# Fitting an antibody to an anti-anti-sigma factor

The site on this actinomycete anti-anti-sigma factor poses a mixed chemical problem. Its helices expose leucines and other nonpolar side chains beside serines, aspartates and proline-bearing loops. A binder must cover the greasy surface while accommodating polar groups that would rather stay in water.

Target sequence: MASVSEPPSTPFEVHRDRVDPHTVHLVGELDLATRDLLAAALSEAARPGHDLVVDCSQLDFIDASGISVLVHAAGMLGEGRLRLTSLRPGPAELIDLLDLPATVPNLCRDGSTR

Starting antibody Fv: VH: EVKLDETGGGLVQPGRPMKLSCVASGFQFHLFAMNWVRQSPEKGLEWVAQIKSLIFDYETYYSDSVKGRFTISRDDSKSSVYLQMNNLRAEDMGIYYCTSQQPKGLYWGQGTLVTVSA VL: DVVMTQTPLSLPVSLGDQASISCRSSQSLVNSIGDSLLHWYLQKPGQSPKLLIYKASNRASGVPDRFSGSGSGTDFTLKISRVEAEDLGVYFCSQTLKPPVTFGGGTKLEIK

A model of the two together, with the target as the first chain:
């Protein structure tokens, strides 16, 4: 019997900020099943030479496939920076394990302990 | 504890192929780039090939001395990395290590000996 | 490629001596957040290299405090304050900042 006690993947949502078109807000779980939604949203919000703010305050989970989308989006910004803000402990642990700001020059986060 | 276990080495005649395997455990294998590094008395430690994680699209890189002859691959579902070595030469002889490239540097397996002899 | 130059190639010592090993890189090893991606490994006879010091000065788990690393940018030093028999072997420096990974030629620490 497959494990039916575990619910389906948590809905993932991406919301454009009401005031700043270069800020997006992540909600829920970002993984292989949901990463295309984020990729589309970041492609629309990214502008070469402009910073892109990704508010992670409601992001519960991220895996390597979600990280790949963020890295790709940072690559679209040229001289702009991708800023991850308000990371929760789980996603923050993955970002820190990968030392991501040190390996992707224009990706940064707030509250990094290094 | 990080563990990397290389297998597949042995004696091979020049011009023949050989495939090395490395099984990883004790860390989140799918997050990190993997390398093959070889060691010989003549050249010391010499990087051979790298395969990136999914985060960097599994891109592969090769030293000039092996380009076109060697192919690195990985299978994240088996926590494994491989090195297919074709047209082996005497200069390829040595101990081959699989390594996990992590922010704190390289973590090494025990190595597998490749001997190329006529 | 980044060239790593280690000196000396052989370092004979008596037990209890201080030992000092130099590693120089052809390019700066400082990354965007200020870390030097220079690492030290010890290869004991018959074994694979083991991580000793990472990012120039940080001891890996289980490494005794008689090992210390220093330096930044292009010039790095590994010191052993009191050499013990278990410290004998070949020491390598390596950089992971610029692909491909490159290594120093090694320093053999051996009994005088």

Structures and outcomes here are all computed, and none is measured. H: and L: mark the antibody's heavy and light chains, each numbered sequentially, while unprefixed residues belong to the target. Each candidate is compared with the parent sequence, the best design up to that point.

## Candidate 1

The substitution is F to Y at position H:32, in CDR-H1, where phenylalanine rests against L97 and L98. With tyrosine present, predicted binding is greatly diminished. The model cannot place the antibody reliably, so new contacts are unknown, but a hydroxyl may be costly to bury beside leucines.

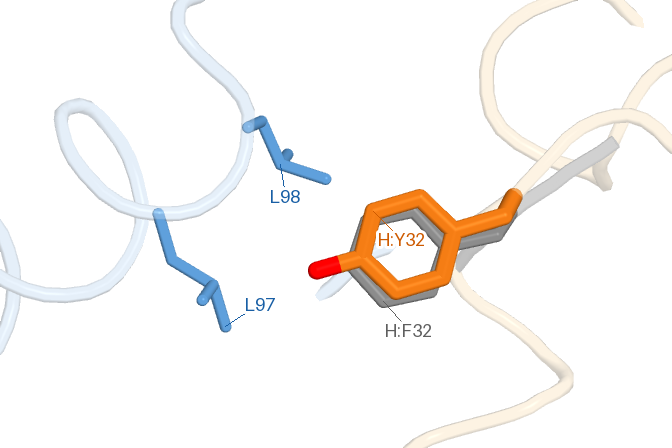
F to Y at H:32 near L97 and L98, with the old side chain gray, the new one orange and target residues blue. Dashes in these pictures mark polar contacts in a single prediction; some don't hold up in repeat predictions, and the text doesn't count them.

## Candidate 2

I to W at position H:55 replaces a CDR-H2 side chain lying against A64, I67 and L98. This antibody plausibly binds far worse, according to the prediction. No dependable pose emerges, and the indole may be too large for the space.

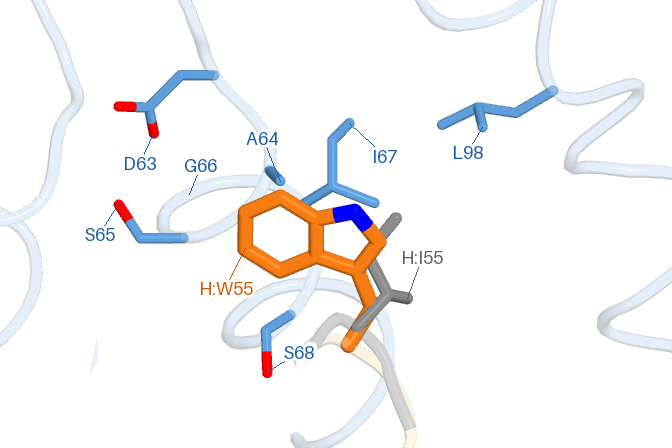
I to W at H:55, overlaid on the parent's pose near A64, I67 and L98.

## Candidate 3

F to K at position H:56 removes a CDR-H2 ring that grazes V71 and V104. The complex is expected to form much less readily. Its geometry is uncertain, although a charge would be a poor partner for two valines.

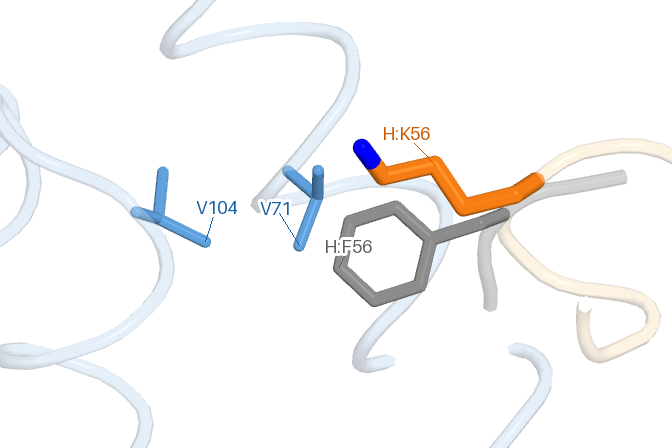
F to K at H:56, overlaid on the parent's pose near V71 and V104.

## Candidate 4

This candidate combines Q to S at H:28, P to F at H:103 and S to R at L:32. The glutamine brushes L97, the CDR-H3 proline meets L98 and D99, and the CDR-L1 serine skims P101, A102 and P105. Predicted binding trails the parent's by a wide margin. With three changes and no trustworthy pose, the cause cannot be assigned.

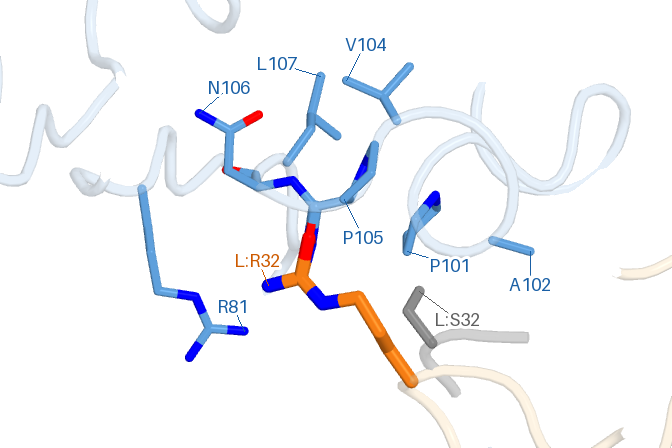
S to R at L:32 near P101, A102 and P105.

## Candidate 5

Q to F at H:28 and F to M at H:32 accompany D to S at L:35. The first two original residues touch L97, the phenylalanine also touches L98, and the aspartate sits near the similarly charged D99. With these in place, modelled binding is much weaker. The pose is unresolved, and any relief of charge repulsion fails to rescue the combination.

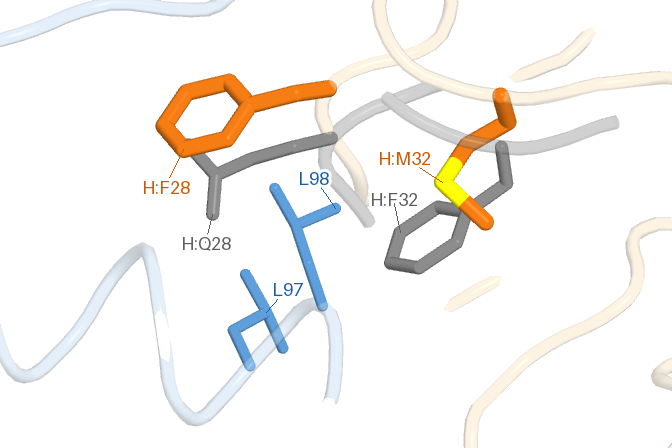
F to M at H:32 and Q to F at H:28, overlaid on the parent's pose near L97 and L98.

## Candidate 6

F to M at position H:32 now appears alone, replacing the ring against L97 and L98. Incorporating it is predicted to reduce affinity sharply, leaving no reliable pose. Methionine is nonpolar but flexible, so the ring's shape probably matters. This substitution could by itself account for candidate 5.

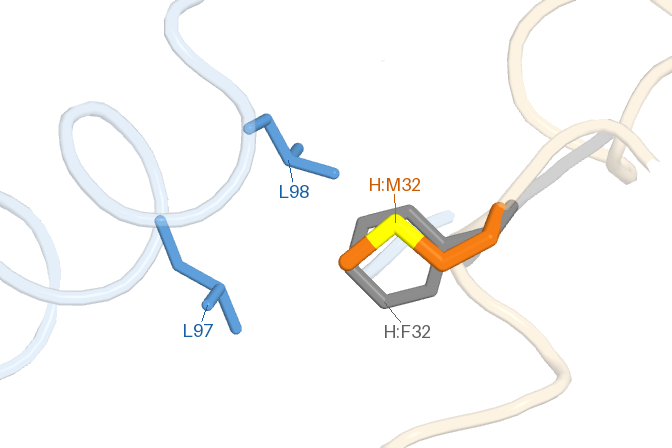
F to M at H:32 beside L97 and L98.

## Candidate 7

L to I at position H:31 reshapes a CDR-H1 side chain that contacts A64, L94 and L98. In its presence, predicted binding is diminished, though less drastically than in the preceding candidates. The placement is doubtful, but branching nearer the backbone may spoil the fit despite an unchanged size.

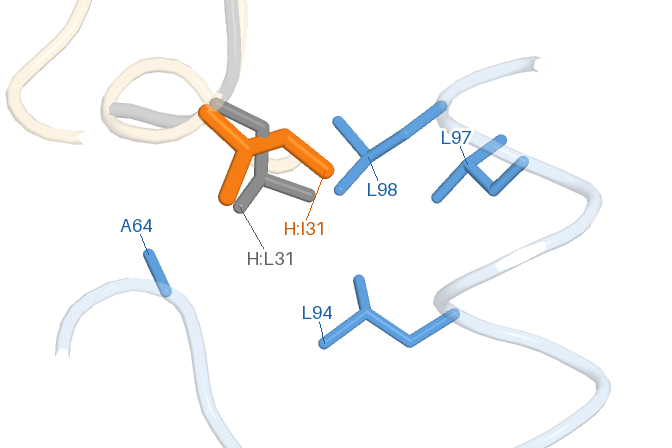
L to I at H:31 near A64, L94 and L98.

## Candidate 8

I to H at H:55 joins P to L at H:103 and S to W at L:32. The original residues meet, respectively, A64, I67 and L98; L98 and D99; and, lightly, P101, A102 and P105. The prediction suggests a far worse binder, without a settled pose. Added bulk or the polar histidine could be responsible, but neither is isolated.

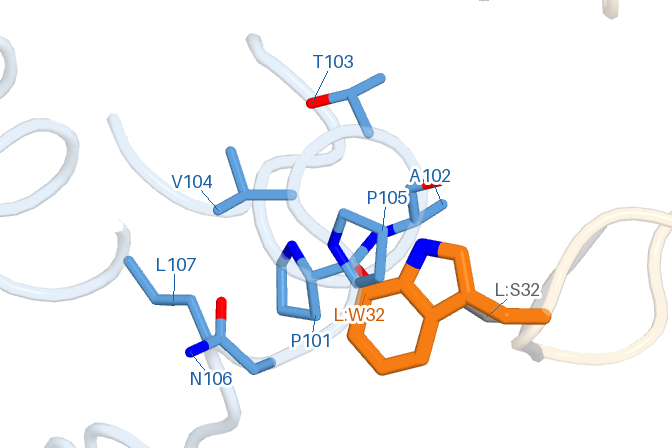
S to W at L:32, overlaid on the parent's pose near P101, A102 and P105.

## Candidate 9

The substitutions are H to L at H:30, F to M at H:32 and I to L at L:33. The histidine grazes A64, the phenylalanine covers L97 and L98, and the isoleucine contacts A102 and R114. This complex is predicted to form far less readily and has no clear pose. Since the methionine is damaging alone, little can be learned about the other two.

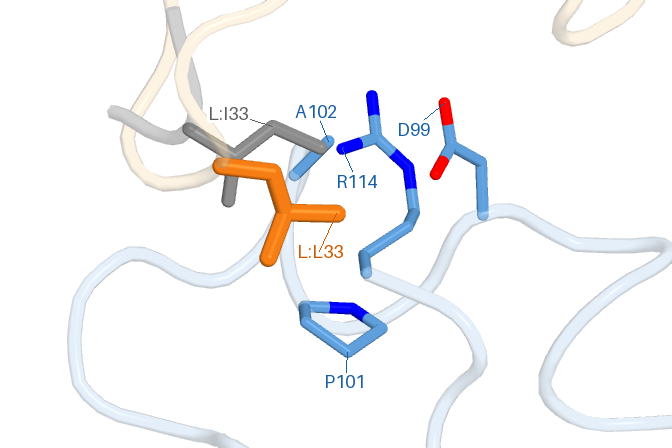
I to L at L:33 near P101, A102 and R114.

## Candidate 10

F to V at position H:56 shrinks the side chain bordering V71 and V104. Computed binding falls well behind the parent's, and the antibody's position is uncertain. Together with the lysine result, this suggests that the ring matters despite its light contact, perhaps by supporting the loop.

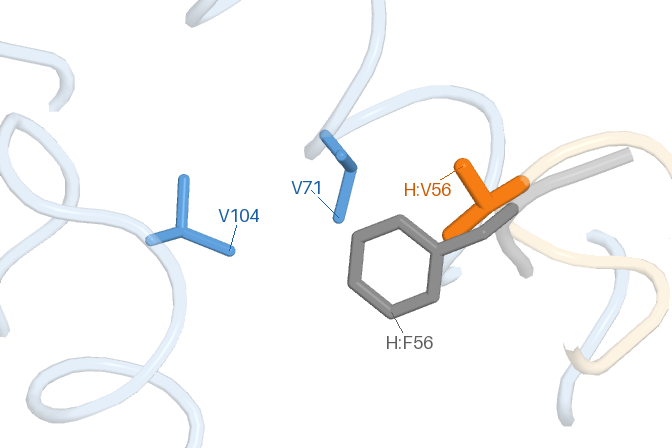
F to V at H:56, overlaid on the parent's pose near V71 and V104.

## Candidate 11

Q to E at H:28 comes with L to M at H:54 and I to V at H:55. The glutamine brushes L97, the leucine rests on S65, and the isoleucine meets A64, I67 and L98. With all three in place, predicted binding is far weaker. No credible pose is available to show which of these modest changes matters.

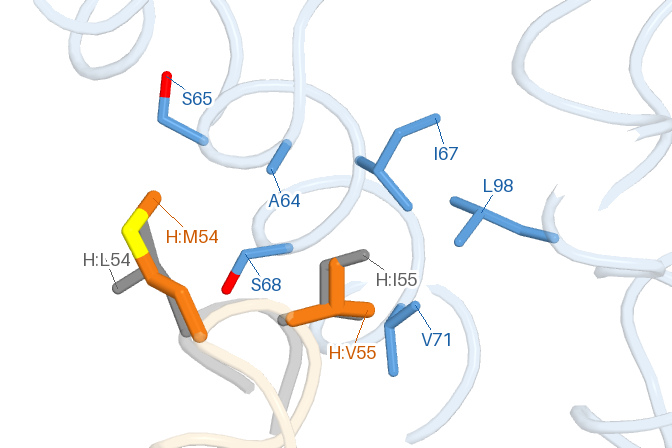
I to V at H:55 and L to M at H:54 near A64, S65 and I67.

## Candidate 12

F to V at position H:32 exchanges the ring on L97 and L98 for a short, branched group. This is expected to cut affinity severely. The model finds no convincing arrangement, possibly because valine cannot fill the space the ring leaves.

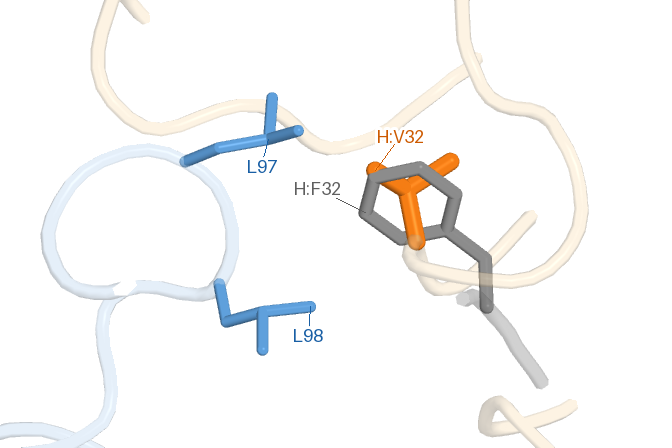
F to V at H:32 beside L97 and L98.

## Candidate 13

I to T at position L:33 alters the CDR-L1 residue touching A102 and R114. With threonine present, predicted binding is enhanced, and this becomes the parent sequence.

L:T33 lies against P101 and A102, leaving R114. L:S32 settles onto P105 and the H:I55 backbone gains a hydrogen bond to S68, while H:L31 loses A64. The smaller, more polar side chain may let the whole antibody seat differently.

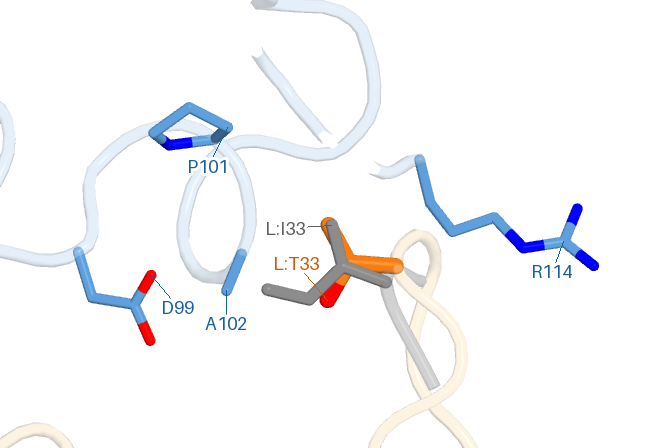
I to T at L:33 near P101, A102 and R114.

## Candidate 14

I to V at H:55 is combined with S to N at L:36 and L to A at L:37. The isoleucine contacts A64, I67 and L98 and bonds to S68 through its backbone, whereas neither light-chain residue touches the target consistently. The model suggests better binding, so all three substitutions carry forward.

H:V55 keeps A64 and I67 but gives up L98 and the hydrogen bond, and H:L31 also leaves L98. L:N36 and L:A37 make no lasting target contact. These contacts do not explain the gain, and no single substitution can be credited. The same valine appears in candidate 11, so context evidently matters.

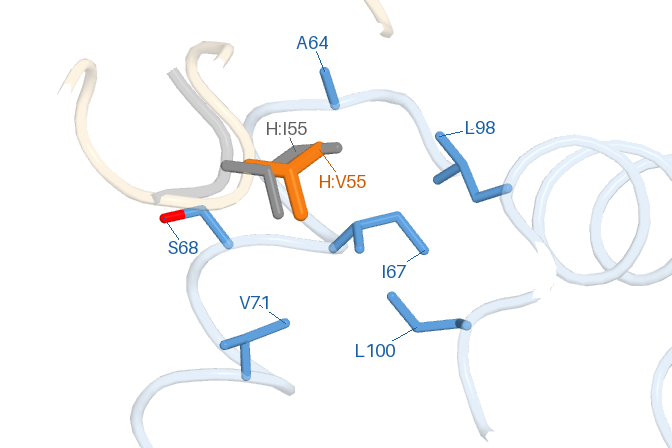
I to V at H:55 near A64, I67, S68 and L98.

## Candidate 15

F to V at position H:32 returns in the new parent, whose ring rests on L97 alone. The complex is again expected to form much less readily, with no dependable pose. The need for phenylalanine apparently survives the loss of its L98 contact.

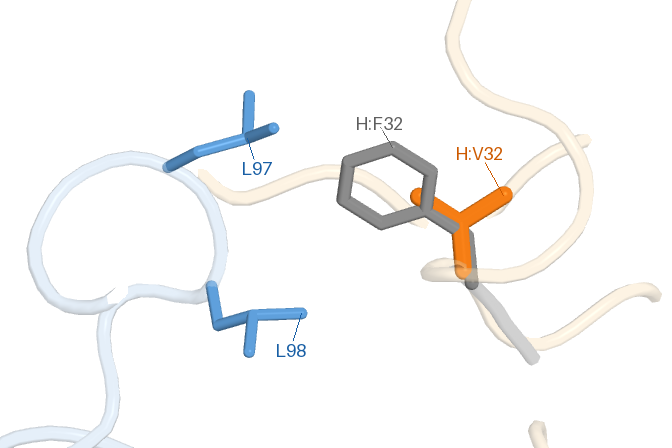
F to V at H:32 near L97 and L98.

## Candidate 16

P to K at position H:103 replaces the CDR-H3 proline, which now leans only on D99. Predicted binding surpasses the parent's, and the lysine is carried forward.

H:K103 retains the D99 contact and adds a hydrogen bond to the D96 backbone. L:D35 also no longer sits close to D99. A long, positive side chain probably suits this acidic stretch, although it forms no salt bridge in the model.

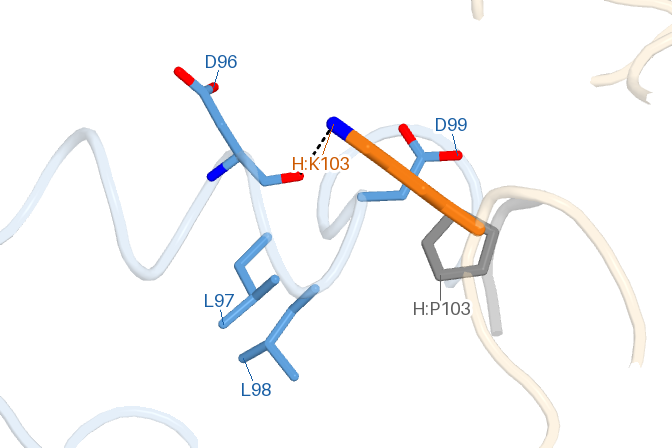
P to K at H:103 near D96 and D99.

## Candidate 17

F to D at position H:32 puts a carboxylate where the ring meets L97. With it in place, modelled binding is far weaker. H:D32 makes no persistent target contact, and both the H:L54 backbone and H:D57 lose their hydrogen bonds to S68. Removing this nonpolar support seems to unsettle CDR-H2 as well.

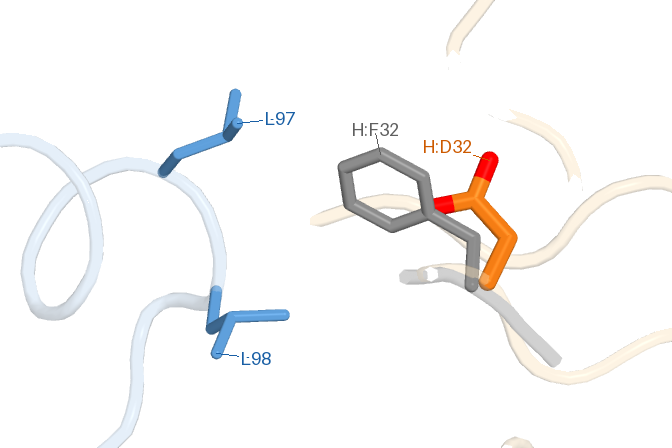
F to D at H:32 near L97 and L98.

## What the target wants

Candidate 16 is the best design overall, with a confidently modelled interface and far better predicted binding than the start. It carries H:V55, H:K103, L:T33, L:N36 and L:A37.

Final sequence: VH: EVKLDETGGGLVQPGRPMKLSCVASGFQFHLFAMNWVRQSPEKGLEWVAQIKSLVFDYETYYSDSVKGRFTISRDDSKSSVYLQMNNLRAEDMGIYYCTSQQKKGLYWGQGTLVTVSA VL: DVVMTQTPLSLPVSLGDQASISCRSSQSLVNSTGDNALHWYLQKPGQSPKLLIYKASNRASGVPDRFSGSGSGTDFTLKISRVEAEDLGVYFCSQTLKPPVTFGGGTKLEIK

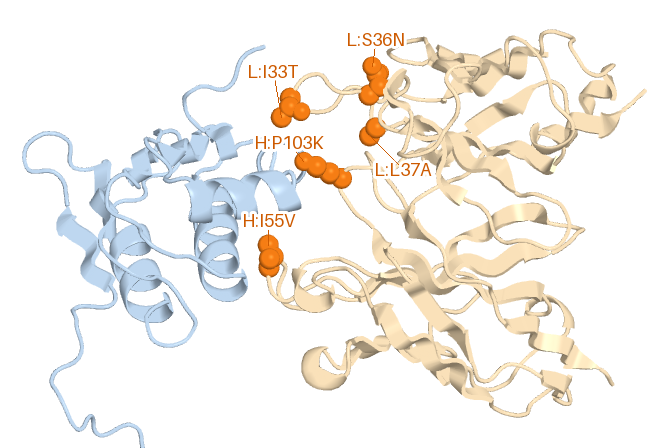
The final complex, with the target pale blue, the antibody pale orange and the substituted side chains as orange spheres.

The predictions favor nonpolar heavy-chain side chains of particular shapes: H:L31 on L94, H:F32 on L97, and H:F56 on V71 and V104. H:L54 covers A64 and S65, beside a compact H:V55 on A64 and I67, though the valine succeeds only in combination.

Around these, they favor matched polar groups. The H:L54 backbone and H:D57 hydrogen-bond to S68. Lysines suit the acidic stretch, with H:K103 reaching the D96 backbone and L:K55 forming a salt bridge to D99. Small polar residues suit the proline-bearing segment, where L:S32 bonds to the P101 backbone and rests on P105, and L:T33 covers P101 and A102.

The predictions argue against replacing either phenylalanine, moving the branch at H:31 or putting tryptophan at H:55. Bulky residues at L:32 also look unpromising, but they are tested only alongside other substitutions.